Target, a TetR family transcriptional regulator: MTAKRGRPRNMETQNAILAAAYELLLEHGFAAITVEKIAERAQVSKATIYKWWPNKGAVIMDGYMSAMTARLPVPDTGSVFEDVRIHASNMIQFLTSQDGKAITEIIGEGQSDPGLAVEYRTRYIQPRRREAWGIIEKGVTRGELKSDLDIGLCIDMIYGPVFYRMLVTGEPMDPEFVQRLLDSLFAGIKSK

Starting binder, a nanobody (VHH): QVQLVESGGGLVQAGGSLRLSCAASGNIFIINSMGWYRQTPGSQRELVATIGNVFGKFAGNTNYVDSVKGRFTISGDNAKNTVYLQMSSLKPEDTAVYYCNLRSYNIEDPFIYDYWGQGTQVTVSS

Computed backbone of the complex, before any changes:
């Protein structure tokens, strides 16, 4: 049996498809994209795309995730407060940038398209929540946070206001907003 | 199954240079980033440098811990899924086990996985 060396051909094809999906998302927005257009841009057949992605929502979300995660390292400074601050601030900066702002359209479309909602929840929301969950767990383990904490609720209290401003009020999410939000939350959850 | 193969460690005099490499292979989905961490006995693993991977290209976003800025450079070879850490002006405090890290997004089970190499020892004598 031969051992493969370097990048597998499947990965090269997958990256081409994801890049095409993400480029089209930035150029035209979610609603205008079809799997046919992605296939054409990536120079593959639709059948090749469907080998790995069941629909346009799935492939576009994975393209968005690939672009986002290359920029948003999970912090591990030894301080839960600092790690949450970095994680939230980096997410806000990406979500409001030209490279990340398409997420608001996708969430909006998902309100009337349950299949799309499943895709962005599974491919975007859940992985991001797992990252935040890990940060909070370390804070509990290190004694920085209360030992009986509802971690899921903490995550909701950190990121809920971000999505509320982004999707509903349109109010700015500058560094002062982040600092005041986290000061208020941590007053209620830190062990001392 | 993902494998990370590190090489390039060893013993070097203070002020010297080393070049670490890490090649990723196996059933890898979407590479998000690769990088280097280091650890001394009794301490937590510390970030040294990372480089982001966007659609198969090691391009752009690099991060360094402050203590190595200007002395260490991370780079990547897209065709080989390999990253390098060029370490210059080495100091005794750079002595540690250096671990390669791969962050990869699994498109079949949407989740970001961290993979680690076995580590390579770097020893800087005074």
């Amino acid at each position: 049996m031969t051992a493969k060396r370097g990048r597998p051909r499947n990965m090269e094809t997958q990256n081409a498809i994801l890049a095409a999906a993400y480029e089209l998302l930035l150029e035209h927005g979610f609603a205008a994209i079809t799997v046919e257009k992605i296939a054409e841009r990536a120079q593959v057949s639709k059948a090749t795309i469907y080998k790995w992605w069941p629909n346009k929502g799935a492939v576009i979300m994975d393209g968005y995730m690939s672009a986002m995660t290359a920029r948003l390292p999970v912090p591990d400074t030894g301080s839960v407060f600092e790690d949450v601050r970095i994680h939230a601030s980096n997410m806000i900066q990406f979500l409001t940038s030209q490279d990340g702002k398409a997420i608001t359209e996708i969430i909006g479309e998902g309100q009337s398209d349950p299949g799309l909602a499943v895709e962005y929840r599974t491919r975007y929301i859940q992985p991001r929540r797992r990252e935040a969950w890990g940060i909070i767990e370390k804070g509990v383990t290190r004694g920085e946070l209360k030992s009986d904490l509802d971690i899921g609720l903490c995550i909701d209290m950190i990121y809920g206001p971000v999505f509320y401003r982004m999707l509903v009020t349109g109010e700015p999410m500058d560094p002062e907003f982040v600092q005041r939000l986290l000061d208020s939350l941590f007053a209620g959850i830190k062990s001392k | 199954q993902v494998q990370l193969v590190e090489s390039g460690g060893g013993l070097v005099q203070a002020g010297g240079s080393l070049r670490l490499s890490c090649a990723a292979s196996g059933n890898i989905f979407i590479i998000n980033s690769m990088g280097w961490y280091r650890q001394t006995p009794g301490s937590q693993r510390e970030l040294v440098a990372t480089i982001g991977n966007v659609f198969g290209k090691f391009a752009g976003n690099t991060n360094y811990v402050d203590s190595v800025k200007g002395r260490f450079t991370i780079s990547g070879d897209n065709a080989k899924n390999t990253v390098y850490l060029q370490m210059s002006s080495l100091k005794p405090e750079d002595t540690a086990v250096y671990y390669c890290n791969l962050r990869s997004y699994n498109i079949e089970d949407p989740f970001i996985y961290d993979y680690w190499g076995q580590g390579t020892q770097v020893t800087v004598s005074s």

The site is largely helical. It offers nonpolar and aromatic surface at target Leu18, Tyr22, Trp52 and Trp53, and charged patches around Asp62, Arg123 and Glu131. All three binder CDR loops reach it. Numbering is sequential along each chain, not by an antibody scheme.

Every structure and binding effect here is computed, and none is measured. Each round is compared with the baseline, the best design so far.

## Round 1: position 110

The bottom line on p.Pro110Arg is improved predicted binding. This CDR3 arginine keeps the proline's packing against target Thr122 and Arg123 and its backbone hydrogen bond to target Arg130. Elsewhere, binder Asn32 gains a hydrogen bond to the backbone of target Ser66, which binder Phe55 stops touching. The contacts do not readily explain the gain, since the swap puts a positive charge beside target Arg123. It enters the baseline.

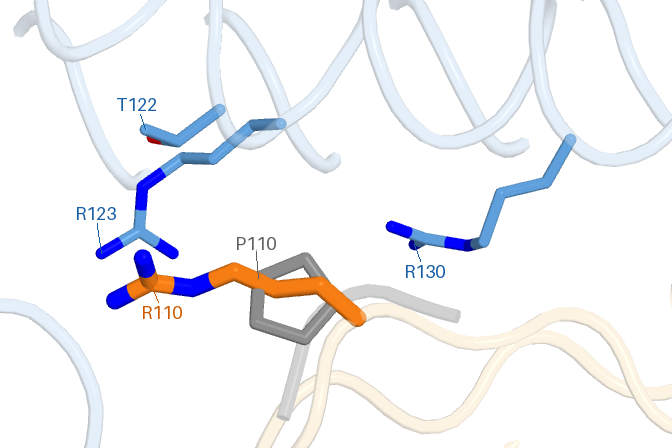
The p.Pro110Arg swap with target Thr122, Arg123 and Arg130, showing the old side chain in gray, the new in orange and target residues in blue. In every panel, a dashed line is a polar contact in that particular model; the discussion ignores those that don't recur across predictions.

## Round 2: position 56

With p.Gly56Pro, predicted affinity falls far below the baseline. The CDR2 glycine makes a backbone hydrogen bond to target Arg7, whereas proline only grazes target Ala19. The binder shifts, and its Ile30 and Ile107 lose target Leu18 and Trp52, respectively. Proline's ring may forbid a backbone shape this loop needs. Glycine stays.

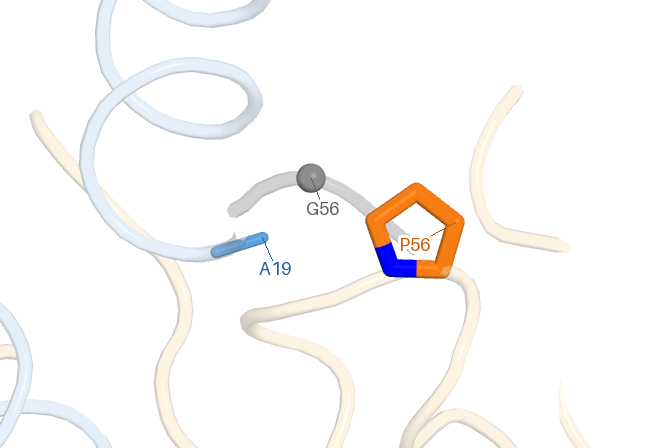
The p.Gly56Pro swap near target Ala19, with the old binder laid onto the new pose.

## Round 3: position 107

The p.Ile107Asn variant is predicted to bind far more loosely. In CDR3, isoleucine rests against target Gln14, Trp52, Trp53 and Asp62. With asparagine, no reliable pose emerges. A polar amide is probably a poor partner for the two tryptophan rings, and the swap is dropped.

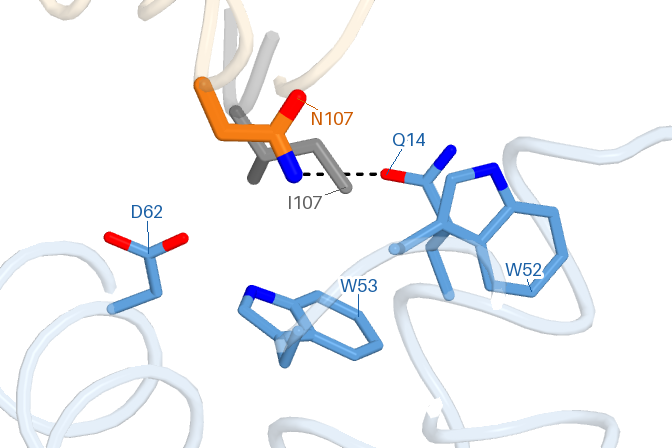
The p.Ile107Asn swap with target Gln14, Trp52, Trp53 and Asp62.

## Round 4: position 28

In the prediction, p.Ile28Leu seems not to matter for binding. The CDR1 isoleucine only brushes target Pro8 and Met11, and leucine makes no lasting contact, although binder Ile112 picks up target Pro127. This position apparently contributes little. The baseline is unchanged.

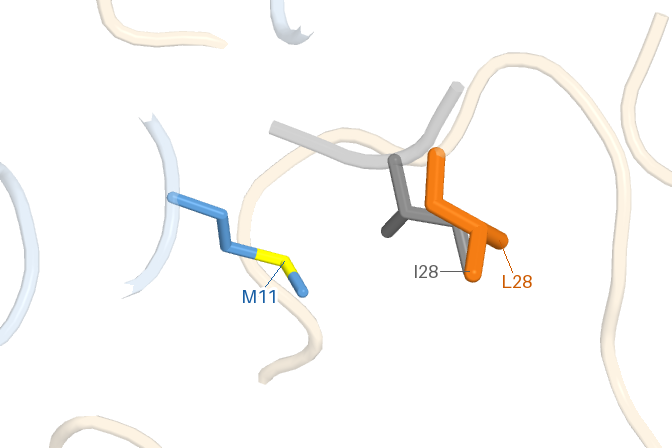
The p.Ile28Leu swap near target Met11.

## Round 5: position 110

According to the model, p.Arg110Asp greatly decreases binding. Aspartate keeps arginine's packing and backbone bond, and forms a salt bridge with target Arg123. However, it also sits near the negative target Asp62, and binder Asn32 loses its bond to target Ser66. Repulsion may outweigh the bridge, so a charge should be judged against all its neighbours. Arginine stays.

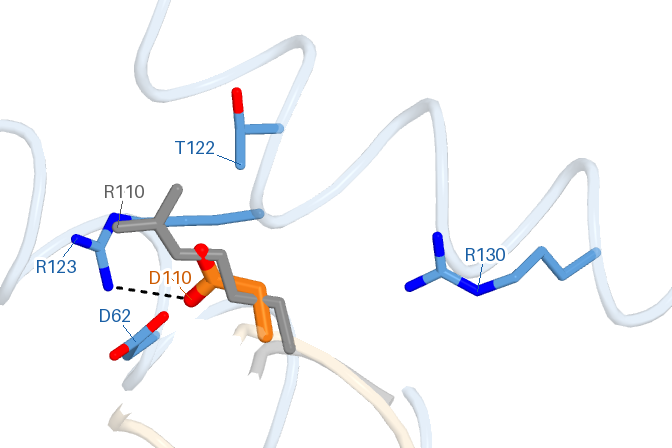
The p.Arg110Asp swap with target Asp62, Thr122, Arg123 and Arg130.

## Round 6: position 55

For p.Phe55Ile, the prediction is much poorer binding. The CDR2 phenylalanine lies across target Leu18, Ala19, Tyr22 and Gly63, while isoleucine reaches only Asn15 and Ala19. The pose moves, and binder Ile107 loses target Trp52. A short, branched side chain probably cannot cover the surface that a flat ring does. Phenylalanine is retained.

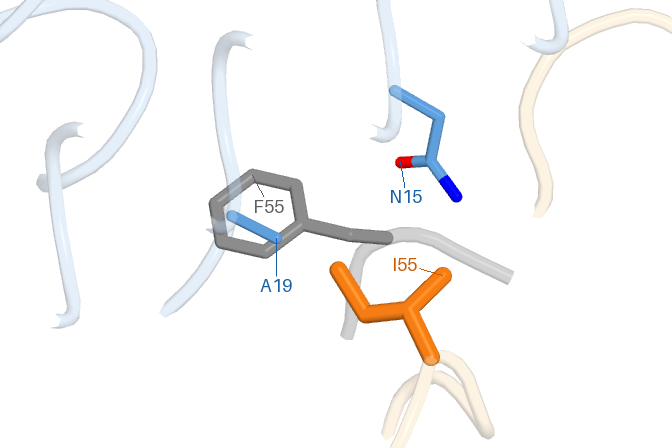
The p.Phe55Ile swap near target Asn15 and Ala19, with the old binder laid onto the new pose.

## Round 7: position 56

Computed affinity drops sharply with p.Gly56His. Glycine's backbone bonds to target Arg7, but the histidine variant has no dependable pose to inspect. As with proline, the loop may lack the room or backbone freedom for a side chain. The swap is discarded.

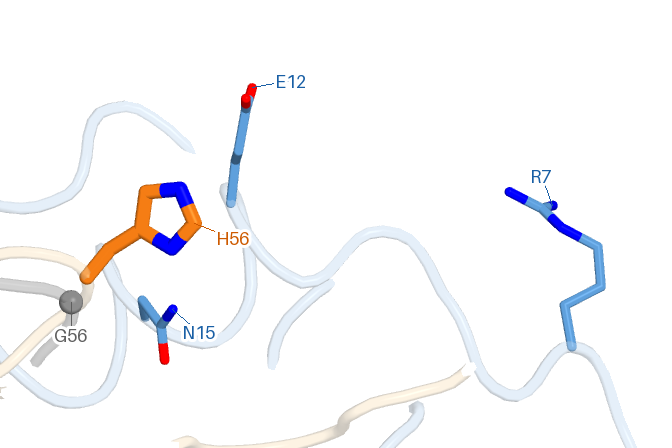
The p.Gly56His swap with target Arg7, Glu12 and Asn15.

## Round 8: position 110

The p.Arg110Gly variant is expected to bind more loosely than the baseline. The backbone bond to target Arg130 survives, but packing against target Thr122 and Arg123 disappears. Binder Tyr105 loses target Met65, and binder Asn32 trades its bond to target Ser66 for one to Thr69. The side chain at 110 therefore seems to contribute, and arginine remains.

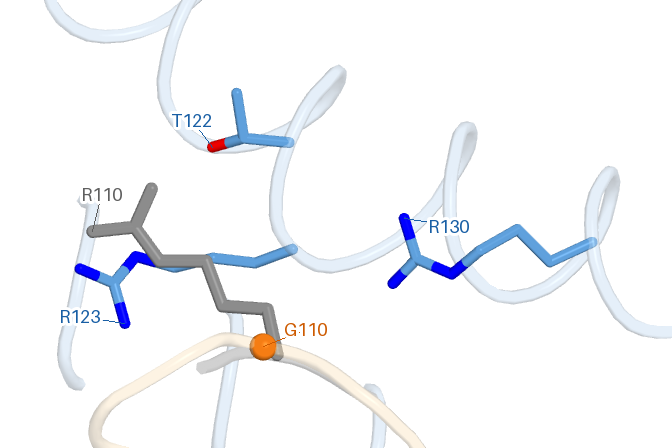
The p.Arg110Gly swap with target Thr122, Arg123 and Arg130.

## Round 9: position 32

The p.Asn32Leu swap seems to help predicted binding. In CDR1, asparagine bonds to the backbone of target Ser66 and touches Thr69. Leucine gives up that bond and packs against both, while binder Asn61 gains a hydrogen bond to the backbone of target Arg71. Nonpolar packing may serve better here than a polar group that must shed water to bind. Leu32 joins the baseline.

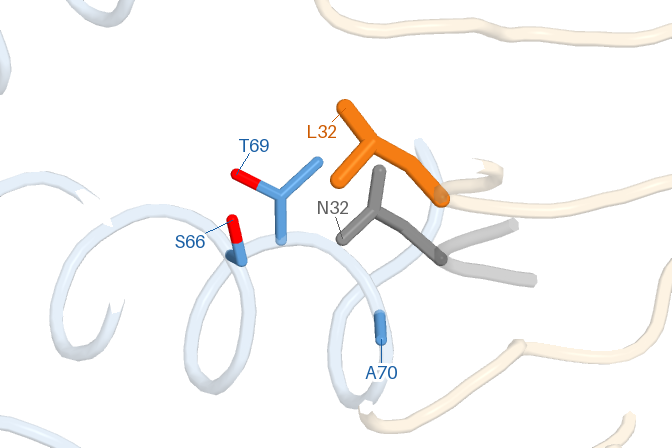
The p.Asn32Leu swap with target Ser66, Thr69 and Ala70.

## Round 10: position 107

In the model, p.Ile107Val leaves binding about the same. Valine, one carbon smaller, still meets target Gln14, Trp52 and Trp53. Binder Glu108 gains packing and a hydrogen bond with target Trp52, while binder Arg110 loses its contacts with target Thr122 and Arg130. Set beside asparagine, this suggests that nonpolar character matters more than exact size. The baseline keeps isoleucine.

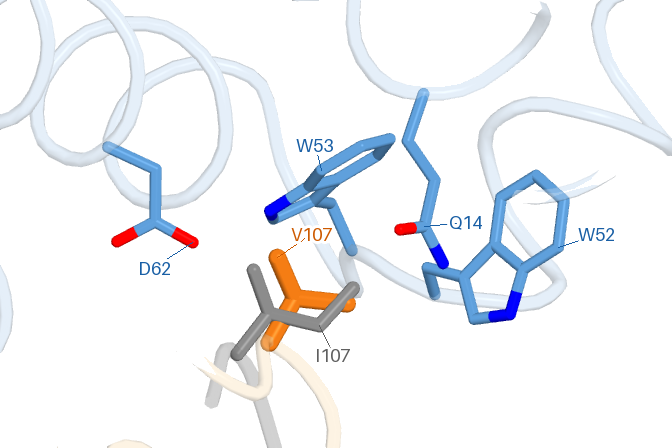
The p.Ile107Val swap with target Gln14, Trp52, Trp53 and Asp62.

## Round 11: position 56

The verdict on p.Gly56Ser is far poorer predicted binding. In this baseline, glycine only skims target Asn15. Serine holds no stable contact, and binder Arg110 loses its packing on target Thr122. These small changes hardly explain the loss. Since proline, histidine and serine all fare badly, the loop probably relies on a conformation that glycine adopts most easily. Glycine stays.

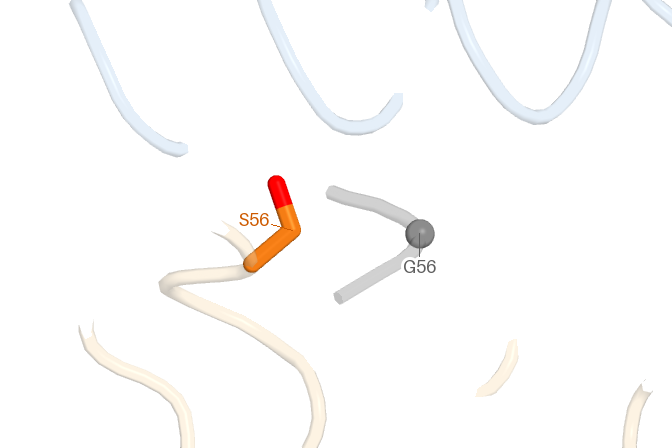
The p.Gly56Ser swap, with the old binder laid onto the new pose and no target residue close enough to draw.

## Round 12: positions 50, 55, 105 and 107

With p.Thr50Ser + p.Phe55Trp + p.Tyr105Met + p.Ile107Thr, predicted affinity is greatly decreased. No trustworthy pose is found. In the baseline, binder Thr50 only grazes target Pro73, but the other three residues are well engaged. Phe55 covers the target's Leu18 patch, Ile107 meets its tryptophans, and Tyr105 bonds to target Asp62 and packs against Met65. Methionine lacks tyrosine's hydroxyl, threonine adds polarity and tryptophan adds bulk, but no single swap can be blamed. None is kept.

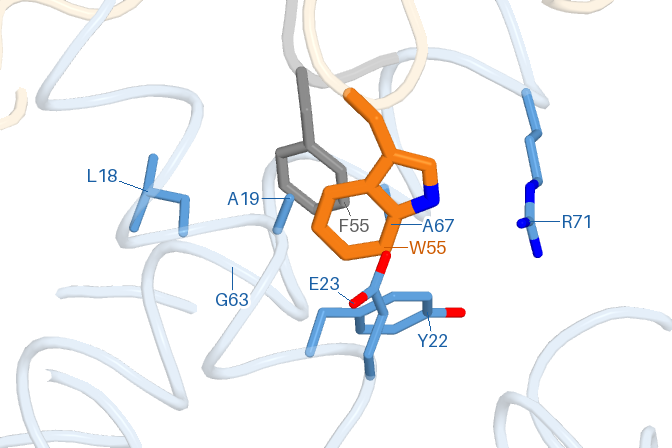
The p.Phe55Trp swap near target Leu18, Ala19, Tyr22 and Gly63, with the variant laid onto the earlier design's pose.

## Round 13: positions 29, 30, 50 and 107

The p.Phe29Arg + p.Ile30Leu + p.Thr50Phe + p.Ile107Val variant is predicted to bind more tightly. In CDR2, Phe50 spreads over target Ala70, Arg71, Leu72 and Pro73, where threonine only brushed Pro73. In CDR1, position 30 moves from target Gln14 and Leu18 to Met11 and Gln14, while position 29 remains marginal. Val107 keeps isoleucine's partners.

Binder Leu47 and Ile112 gain target Pro73 and Met65, respectively. Binder Ile28, Asn61 and Arg110 each lose an interaction, with target Met11, Arg71 and Thr122 in that order. Valine alone was neutral and the new ring is a plausible contributor, but its effect is not isolated. All four swaps enter the baseline.

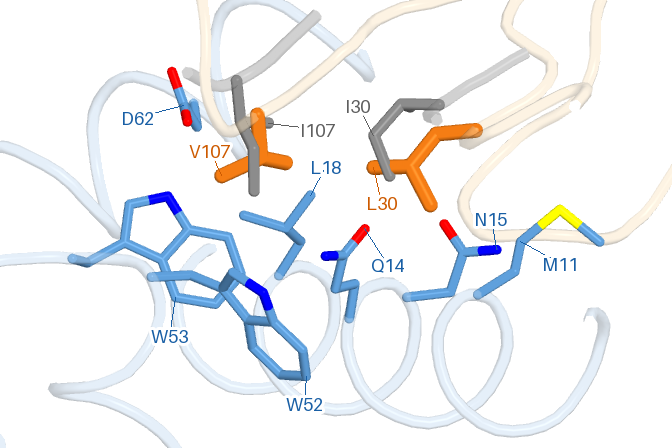
The p.Ile107Val and p.Ile30Leu swaps with target Met11, Gln14, Leu18, Trp52 and Trp53.

## Round 14: positions 26, 27, 50 and 55

Together, p.Gly26Ser + p.Asn27Val + p.Phe50Ser + p.Phe55Leu seem to hurt predicted binding badly. Binder positions 26 and 27 make no steady contact before or after. Both CDR2 rings are gone, and the pose shifts so that Ser50 meets target Val118 and Leu55 meets target Trp133, leaving their former patches. Binder Leu30 and Leu47 also lose their partners. Removing the rings is the likeliest cause, though the swaps cannot be separated. The set is dropped.

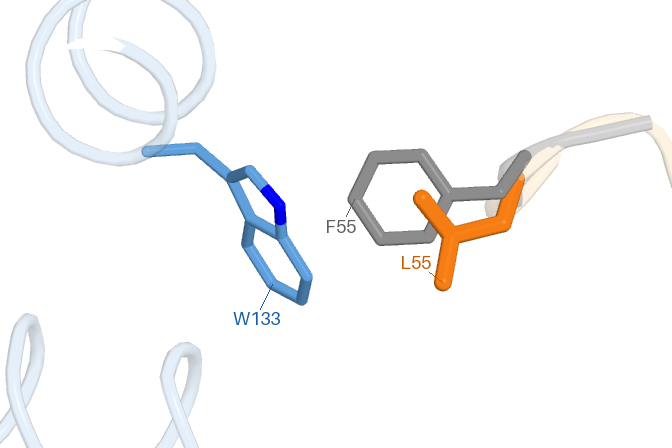
The p.Phe55Leu swap near target Trp133, with the old binder laid onto the new pose.

## Round 15: position 55

According to the model, p.Phe55Lys decreases binding. Lysine keeps target Ala19 and forms a salt bridge with target Glu23, but gives up the ring's contacts with target Leu18, Tyr22, Gly63 and Ala67. The ion pair apparently cannot repay that lost packing. Phenylalanine stays.

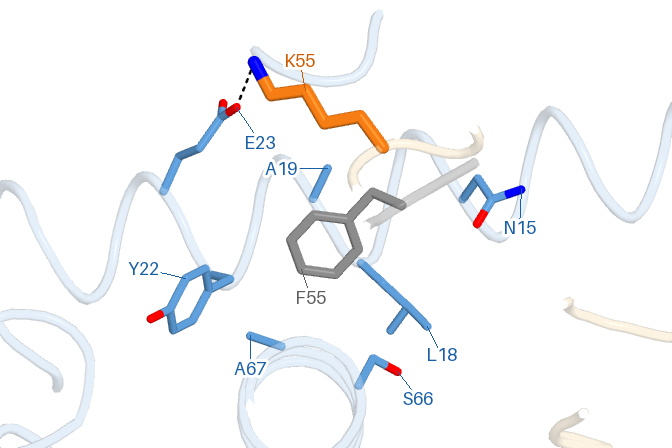
The p.Phe55Lys swap with target Leu18, Ala19, Tyr22, Glu23 and Ala67.

## The resulting design

The best design comes from round 13 and carries p.Phe29Arg + p.Ile30Leu + p.Asn32Leu + p.Thr50Phe + p.Ile107Val + p.Pro110Arg. It is predicted to bind far better than the start, with a confidently modelled interface.

Its sequence is: QVQLVESGGGLVQAGGSLRLSCAASGNIRLILSMGWYRQTPGSQRELVAFIGNVFGKFAGNTNYVDSVKGRFTISGDNAKNTVYLQMSSLKPEDTAVYYCNLRSYNVEDRFIYDYWGQGTQVTVSS

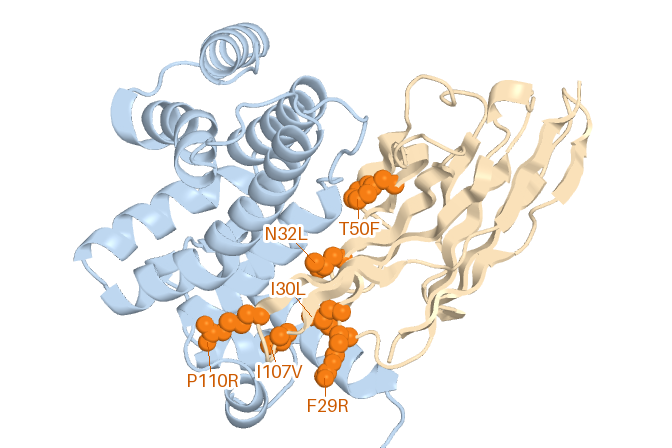
The whole final complex, with the target pale blue, the binder pale orange and side chains that differ from the start as orange spheres.

## What this target wants

The predictions favor broad nonpolar packing. That means phenylalanine at binder position 55 over target Leu18, Ala19 and Tyr22, isoleucine or valine at 107 against target Trp52 and Trp53, and leucine at 32 against target Ser66 and Thr69. Phenylalanine at 50, covering target Ala70 to Pro73, and leucine at 30 also feature, although their support comes only from combined swaps.

Among the residues tried, the predictions prefer glycine at binder position 56 and arginine at 110. Binder Tyr105 bonds to target Asp62 and binder Arg103 pairs with target Glu131 in both the starting and final models, but neither is tested alone.

The predictions argue against replacing Gly56, removing the ring at 55, putting a polar residue at 107, or using aspartate or glycine at 110. At both 55 and 110, a new salt bridge accompanies weaker predicted binding, so an ion pair is worth pursuing only with the surrounding packing and charges in view.